# Editing a minibinder against NinB protein

The target was NinB protein: MKRWRITQDNLPNLIEKLSQLNFSKKWEVTITESKDKRSVDQNDRLWALYKSIGDHVGYTPDQVHDIMGYKFLRKQKVINNKTVEVVRSTTNLSIKEMTEYQENIELWAGQLGWSWNYDER

The starting minibinder was: NKYLIRFLISLLRKYRPKAKKVLKKPAKQFPDDKETKELYKFYLKISKLVKEGDYEGIEKLAKKHPWHTMKVAVVASDLEEEEEAENQ

Predicted complex (target, then binder):
Amino acid sequence: MKRWRITQDNLPNLIEKLSQLNFSKKWEVTITESKDKRSVDQNDRLWALYKSIGDHVGYTPDQVHDIMGYKFLRKQKVINNKTVEVVRSTTNLSIKEMTEYQENIELWAGQLGWSWNYDER
Amino acid sequence: NKYLIRFLISLLRKYRPKAKKVLKKPAKQFPDDKETKELYKFYLKISKLVKEGDYEGIEKLAKKHPWHTMKVAVVASDLEEEEEAENQ
């Protein structure tokens, strides 16, 4: 399957390519917002990490998610003269920030006696 | 869970006075944040149990409040990490 990364600069070329299709055939086009494949793979690894730690300490992956965000992703924010603590969304992390976040989680979980468990495979 | 409770107890034995200050300060700085006040109140309860060596009381309180238990563990862990960084 061929993918075309659409930009403002290459849009005329894409239109030209589409006009050259053989319309005696049926065609289907899917347009989706481009995502970095490595970011998607990092998100899958993150949720596996949360589950692995959760199995060790007796928490759900969602509870581990909330706690790890509290430890590593906290920020202070002023809203309507009210100061509150907020946690960054993991969806807003860069590839580098996500790598660092997961490494920090693994290091800290090791203090709880956690390690990756391969026996379940 | 026993791993988290053992971790918390070991850290609070050393860092209980500093953790009190760390948790009290946000309650003073952020007076409109109920969560920081509730966390400080929880800390005072679990800190007393640690001081008394009431391990059954610690387990019971931690089971009722898993979120606060983990947050206190995080605070105490942050204090240990800060001390280790200063000593290097």
């Amino acid at each position: 399957m061929k993918r075309w990364r659409i930009t403002q600069d290459n849009l005329p070329n894409l239109i030209e390519k589409l006009s050259q299709l053989n319309f005696s055939k049926k065609w289907e086009v899917t347009i989706t917002e481009s995502k970095d494949k490595r970011s998607v793979d990092q998100n899958d690894r993150l949720w596996a990490l949360y589950k692995s730690i959760g199995d060790h300490v007796g928490y759900t992956p969602d509870q581990v998610h909330d706690i790890m965000g509290y430890k590593f992703l906290r920020k202070q924010k002023v809203i309507n003269n009210k100061t509150v603590e907020v946690v960054r969304s993991t969806t807003n992390l860069s590839i580098k920030e996500m790598t660092e976040y997961q490494e920090n989680i693994e290091l800290w979980a090791g203090q709880l006696g956690w390690s990756w468990n391969y026996d379940e495979r | 869970n026993k791993y988290l409770i053992r971790f918390l107890i070991s850290l609070l034995r050393k860092y209980r006075p500093k953790a009190k200050k760390v948790l009290k300060k946000p309650a003073k700085q952020f007076p409109d944040d109920k969560e920081t006040k509730e966390l400080y109140k929880f800390y005072l309860k679990i800190s007393k149990l640690v001081k008394e060596g009431d391990y059954e009381g610690i387990e019971k309180l931690a089971k009722k409040h898993p979120w606060h238990t983990m947050k206190v563990a995080v605070v105490a862990s942050d204090l240990e990490e800060e001390e280790e960084a200063e000593n290097q």

Every structure and every effect on binding described here was computed, not measured.

Design 1. The edit S77E replaced a serine in the binder's fourth helix that hydrogen-bonded to target W108 and rested against it. Following this edit, the binder was predicted to bind far more weakly than the starting design, which remained the current lead. No reliable arrangement of the complex emerged. A long, charged glutamate probably fitted poorly where a small hydroxyl had met the tryptophan.

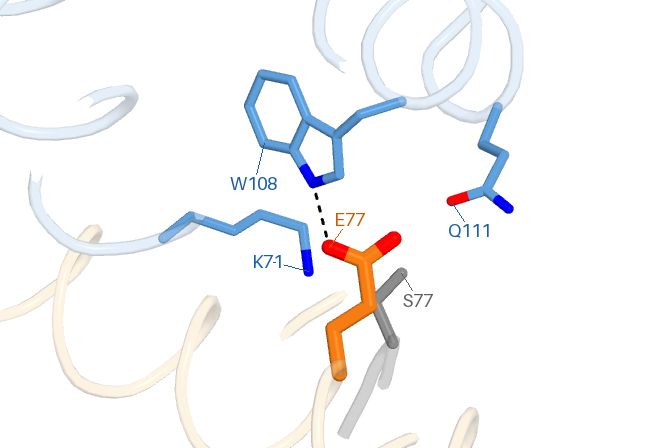
S77E is shown with the old side chain in gray, the new one in orange, and target K71, W108 and Q111 in blue. Only one of the repeated predictions is pictured each time, with dashes for its possible hydrogen bonds; the text goes by what most predictions agree on, which may be fewer bonds.

Design 2. Y3A+K71P changed binder Y3, which lay against target H56, and binder K71, which grazed target I67. Predicted binding moved downward from the current lead, and the binder could not be placed with confidence. Alanine removed an aromatic contact, while proline tends to disrupt helices and may have bent the fourth one. Either could have been responsible.

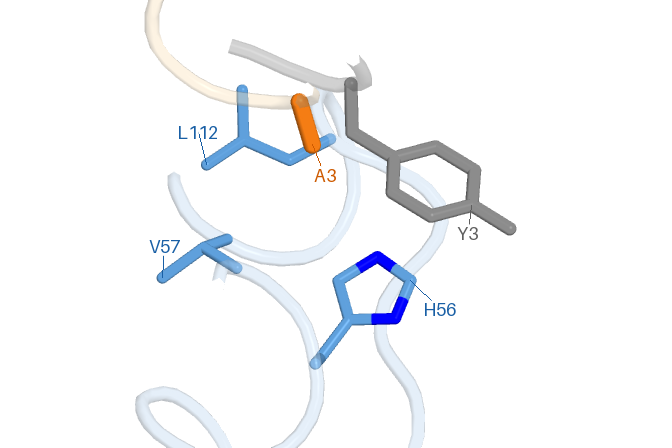
Y3A is shown with target H56, V57 and L112.

Design 3. In N1E+W67N, the binder's original N1 had hydrogen-bonded to the backbone of target H56 and V57, and its W67 had covered target D66 and I67. The pair gave a looser predicted binder than the current lead. Its position was uncertain, but altered hydrogen bonding at the tip and the loss of a large nonpolar surface were both plausible causes.

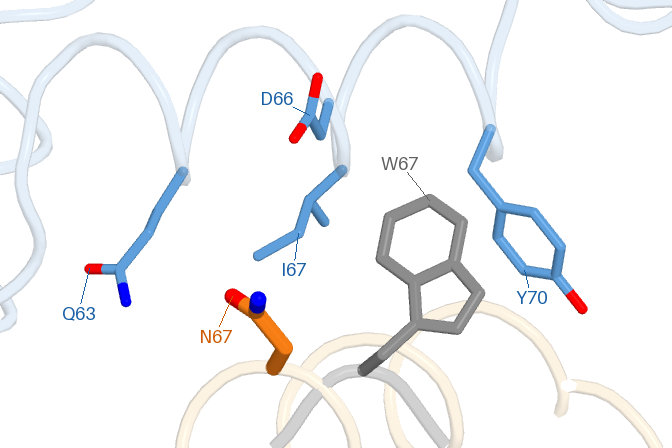
W67N is shown with target Q63, D66, I67 and Y70.

Design 4. D78S+E80D altered binder D78, which formed salt bridges with target K71 and R74, and binder E80, which brushed target Q111. In this variant, modelled binding was about as strong as in the current lead, which was kept. Binder S78 hydrogen-bonded to target K71, binder D80 made no lasting contact, and binder S77 no longer rested against target W108. The new hydrogen bond may have partly offset the lost charge pairing.

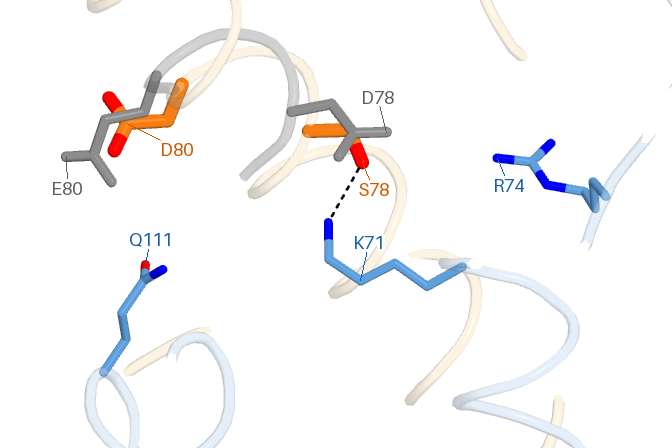
D78S+E80D is shown with target K71, R74 and Q111.

Design 5. Y3F+E81K removed the hydroxyl from binder Y3, beside target H56, and reversed the charge of binder E81, a salt-bridge partner of target K71. What the edits did to predicted binding was weaken it, so the current lead stood. The complex had no dependable structure. Repulsion between lysines was a reasonable suspect, although the missing hydroxyl could also have mattered.

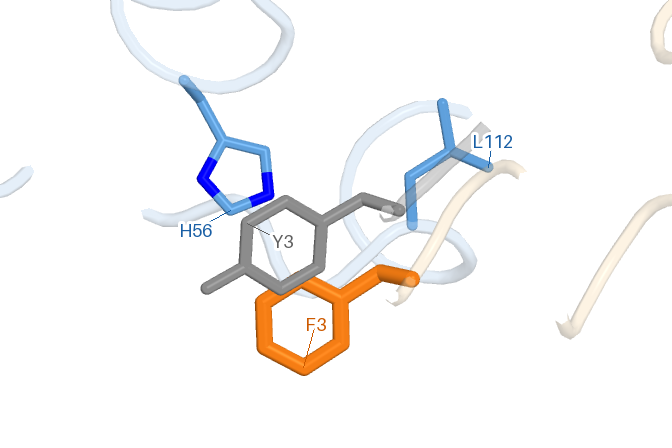
Y3F is shown with target H56 and L112.

Design 6. S47A changed a serine in the binder's second helix that had no stable contact with the target. After this edit, the binder was predicted to bind more strongly, and it became the current lead. The alanine also stayed off the interface, but binder V74 gained contact with target I67. Alanine favors helices, so it may have helped indirectly by steadying the fold.

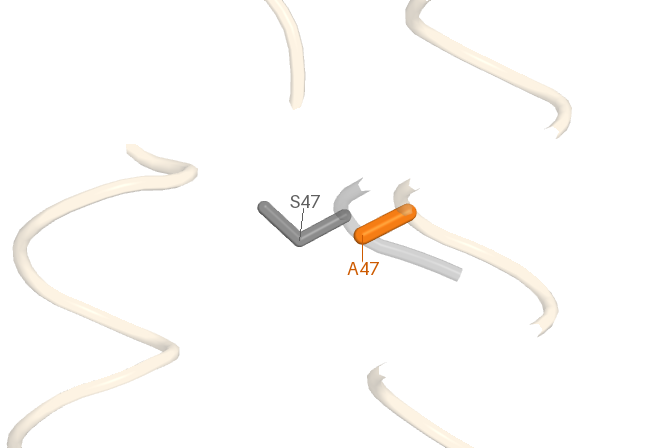
S47A is shown, with no target residue near enough to draw.

Design 7. F30Y added a hydroxyl to a binder loop residue that had no persistent target contact. The direction of computed binding was downward, and the S47A design remained the current lead. The tyrosine only skimmed target T83, which did not explain the decline.

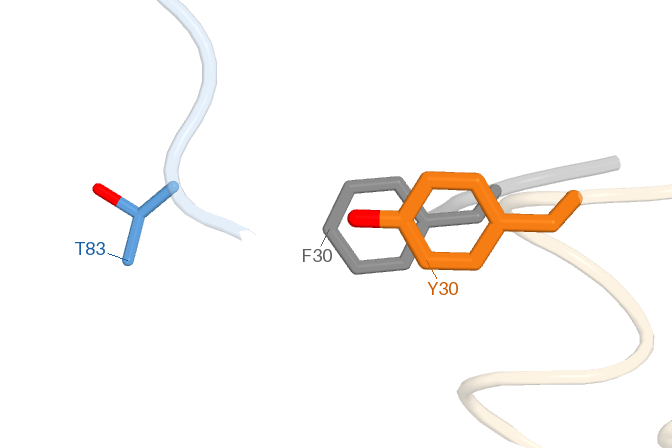
F30Y is shown with target T83.

Design 8. E38K+Y55I changed residues in the binder's second and third helices, neither in regular contact with the target. The result was a much looser predicted binder than the current lead. Neither replacement engaged the target, so the contacts offered no explanation. A disturbance of the binder's own fold was one possibility.

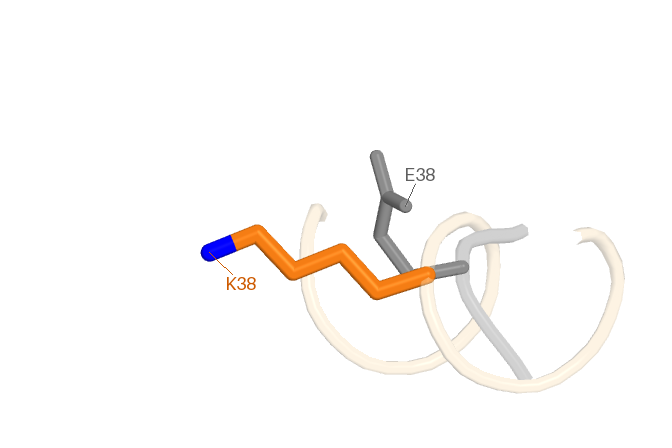
E38K is shown, with no target residue within drawing range.

Design 9. L4M replaced a leucine in the binder's first helix that sat against target Y59. In this variant, the predicted interaction was weaker than in the current lead. The methionine leaned on target L112 instead, and binder F30 picked up contact with target V84. Those gains apparently did not make up for leaving target Y59 in this version of the binder.

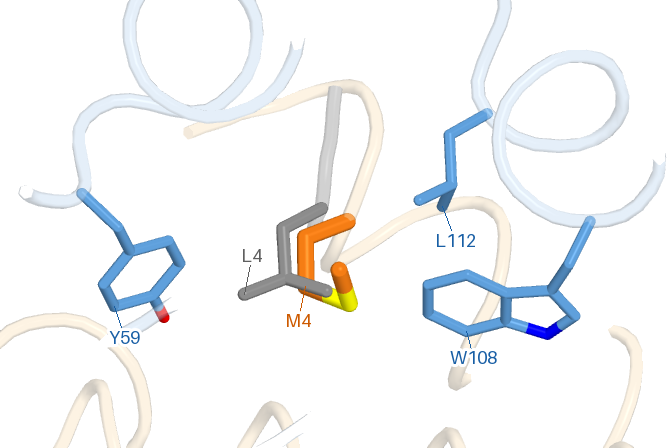
L4M is shown with target Y59, W108 and L112.

Design 10. F30E+K71E put glutamates at binder F30, which had no settled target contact, and binder K71, which now lay along target I67 and Y70. The predicted effect was to weaken binding greatly relative to the current lead, and no trustworthy placement was found. Glutamate has less hydrocarbon than lysine to lay against that patch, but the loop edit may have contributed too.

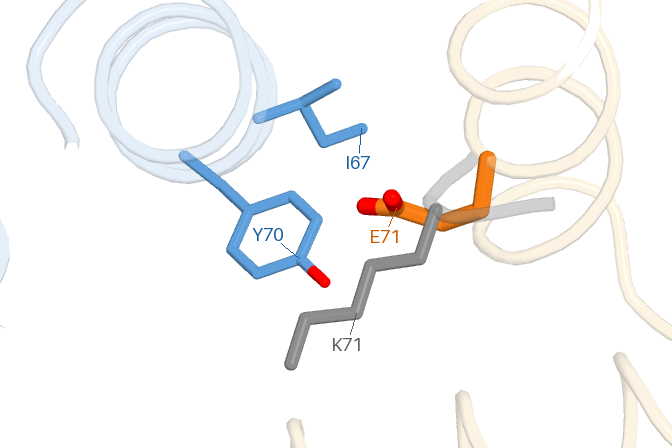
Binder edit K71E is shown with target I67 and Y70.

Design 11. Y3S+M70F changed binder Y3, next to target H56, and binder M70, nestled against target Y59 and I67. Following these edits, the binder was expected to bind far more weakly than the current lead. Binder S3 only grazed target H56 and L112, while binder F70 contacted target Y59, I67 and W108. Reaching more residues was not enough: the rigid ring may have fitted worse than flexible methionine, or losing the tyrosine may have outweighed any gain.

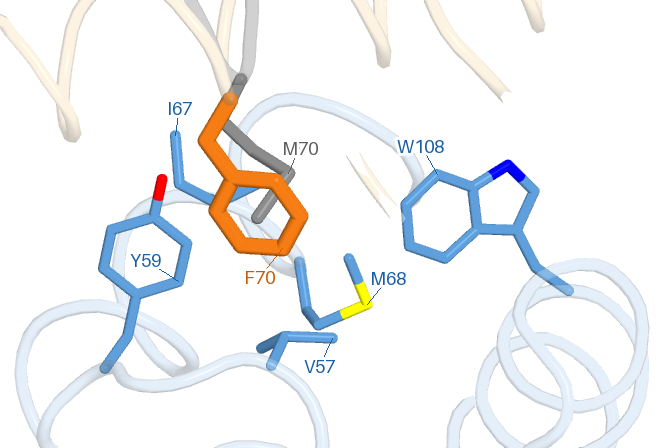
M70F is shown with target V57, Y59, I67, M68 and W108.

Design 12. S10K+W67M replaced binder S10, which had no stable target contact, and binder W67, which lay over target D66 and I67. Predicted binding moved upward, and both edits joined S47A in the current lead. Binder M67 fitted against target Y59, Q63 and I67, binder K10 stayed off the interface, and binder V74 lost its contact with target I67. Methionine may have followed this surface better than tryptophan, though its effect was not separated from that of S10K.

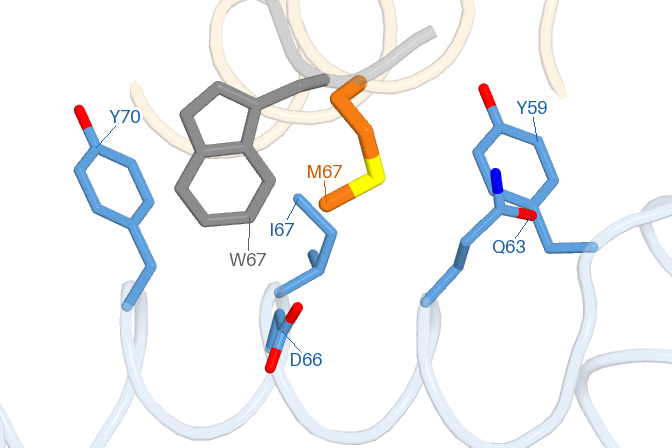
W67M is shown with target Y59, Q63, D66, I67 and Y70.

Design 13. F30Y was applied to the updated binder, where F30 lightly touched target T83. It produced about as tight a predicted binder as the current lead and was not kept. The tyrosine made the same faint contact, suggesting that its hydroxyl had found nothing useful to do.

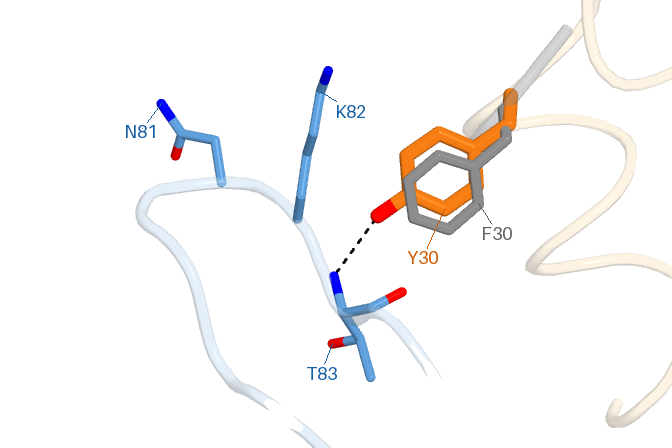
F30Y is shown with target N81, K82 and T83, with the old binder overlaid on the new pose.

Design 14. P26M+Y43H changed residues in the binder's first and second helices, both without lasting target contacts. In this variant, modelled binding was stronger than in the current lead, so both edits were carried forward. Binder M26 brushed target Y70, R74 and E85, while binder H43 made no steady contact. Meanwhile, binder F30 settled against target T83, V84 and E85. Removing the proline may have let the nearby loop reach that target strand, but Y43H could have played a part.

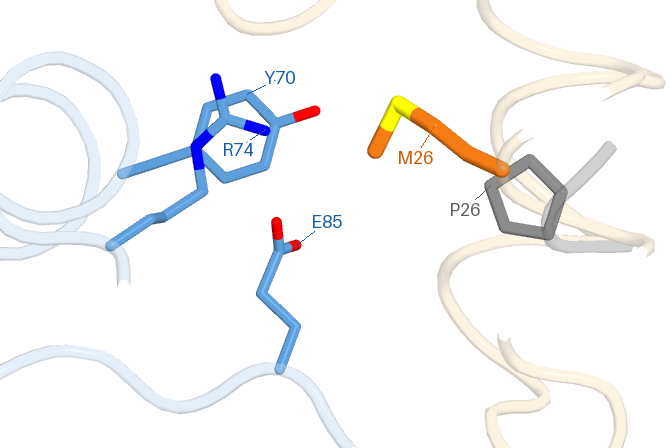
P26M is shown with target Y70, R74 and E85.

Design 15. F30Y+E38K altered binder F30, now seated on target Q76, T83, V84 and E85, and binder E38, which lay off the interface. What the pair did to predicted binding was leave it about the same, and neither edit was kept. Binder Y30 hydrogen-bonded to target Q76 and retained the other contacts, while binder K38 remained unengaged. Tolerance of E38K here hinted that Y55I had been the problem in design 8, although the binder had changed since.

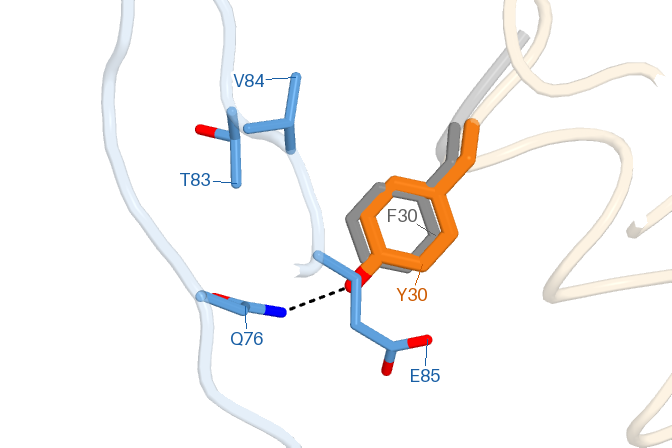
F30Y is shown with target Q76, T83, V84 and E85.

Design 16. V74M+D78Q changed binder V74, tucked against target Y70, K71 and W108, and binder D78, paired with target K71 and R74. Following these edits, the binder was predicted to bind far more weakly than the current lead, and its placement became unreliable. Because design 4 had tolerated losing the same salt bridges, crowding by the larger methionine seemed the likelier cause. Glutamine need not behave like serine, however.

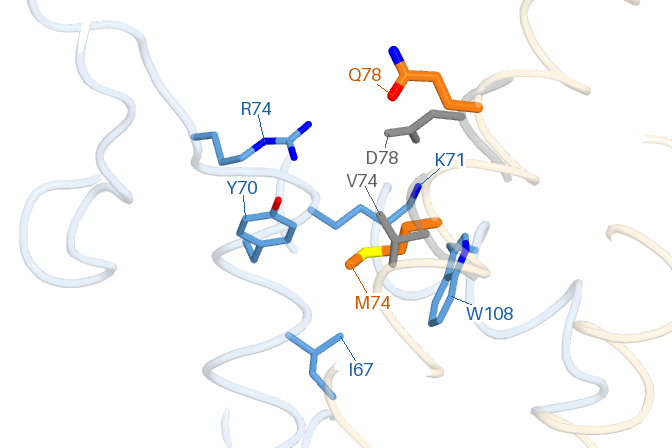
V74M+D78Q is shown with target I67, Y70, K71, R74 and W108.

Design 17. F30Y was made alone, with the binder's phenylalanine resting on target Q76, T83, V84 and E85. Computed binding showed no clear movement either way, so the current lead stayed. The tyrosine again hydrogen-bonded to target Q76 and kept the strand contacts, and binder Y3 gained a hydrogen bond to target Y118. Such bonds may add little when they replace bonds to water.

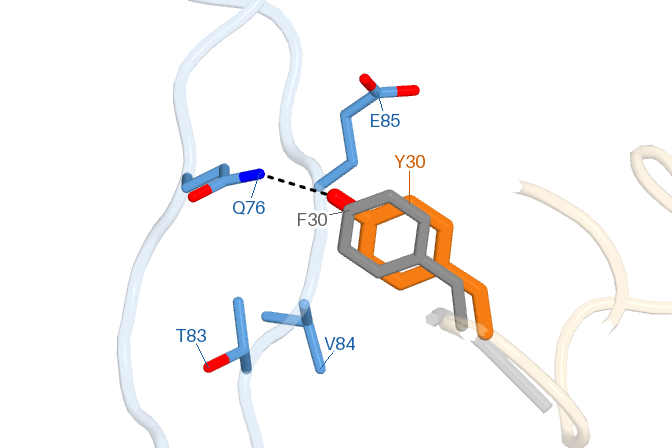
F30Y is shown beside target Q76, T83, V84 and E85.

Design 18. Q29L+F30Y changed binder Q29, at the edge of target T83, along with binder F30 on its patch of target Q76, T83, V84 and E85. The combination gave a predicted binder about as tight as the current lead and was not adopted. Binder L29 only skimmed target Q76 and T83, while binder Y30 repeated its contacts from design 17. The leucine probably buried too little surface to matter.

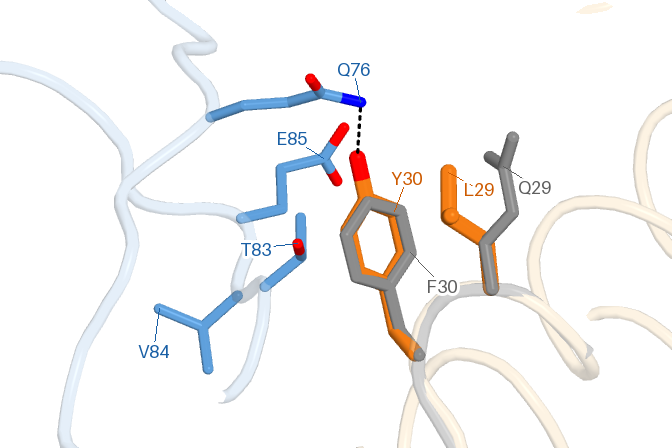
Q29L+F30Y is shown with target Q76, T83, V84 and E85.

Design 19. L4M again replaced the binder leucine that met target Y59. In this variant, predicted binding was about as strong as in the current lead, which was retained. Unlike in design 9, the methionine stayed against target Y59. Together, the two designs suggested that holding this contact mattered more than which of these side chains supplied it.

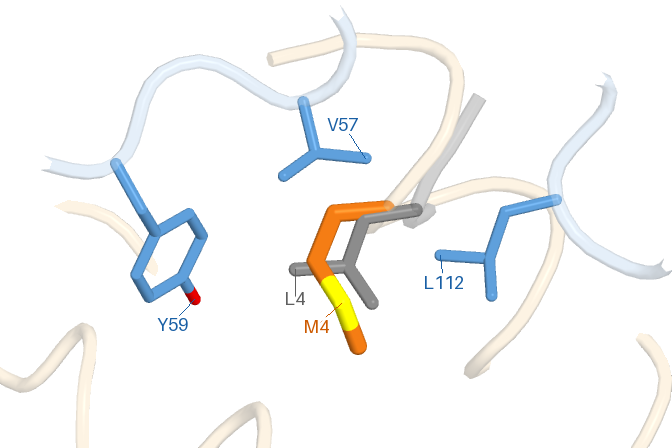
L4M is shown with target V57, Y59 and L112.

The best overall was design 14, carrying S10K+P26M+Y43H+S47A+W67M. It was predicted to bind far better than the starting design, with a confidently modelled interface.

Its sequence was: NKYLIRFLIKLLRKYRPKAKKVLKKMAKQFPDDKETKELYKFHLKIAKLVKEGDYEGIEKLAKKHPMHTMKVAVVASDLEEEEEAENQ

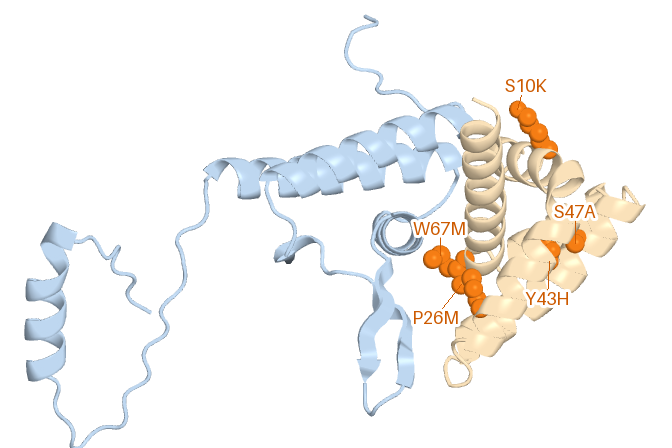
The final complex is shown with the target in pale blue, the binder in pale orange, and side chains that differ from the start as orange spheres.

Against NinB, the predictions favored a largely nonpolar face on the binder's first and fourth helices. Binder L4 and P66 met target Y59, and aromatic binder F7 covered target W108, Q111 and L112. Flexible methionines at binder positions 67 and 70 lay over target Y59 and I67, with the long side chain of binder K71 against target I67 and Y70. Beside target W108, the favored binder residues were compact: nonpolar V74 and hydrogen-bonding S77.

Around that face, binder N1 hydrogen-bonded to the target backbone and binder Y3 laid a ring against target H56. Acidic side chains met the target's positive charges, with binder D78 pairing with target K71 and R74, binder E81 with target K71, and binder D32 with target K82. Once binder position 30 reached the target strand at T83 to E85, phenylalanine and tyrosine served about equally. Binder F7, D32 and P66 were never edited, so their roles rested on modelled contacts alone.

The clearest thing to avoid was glutamate at binder position 77. The predictions also disfavored paired edits that enlarged binder M70 or V74, shrank its Y3, put asparagine at its position 67, placed proline or glutamate at its position 71, or reversed the charge of its E81. Positions off the interface deserved care as well, since S47A improved predicted binding without any steady target contact of its own.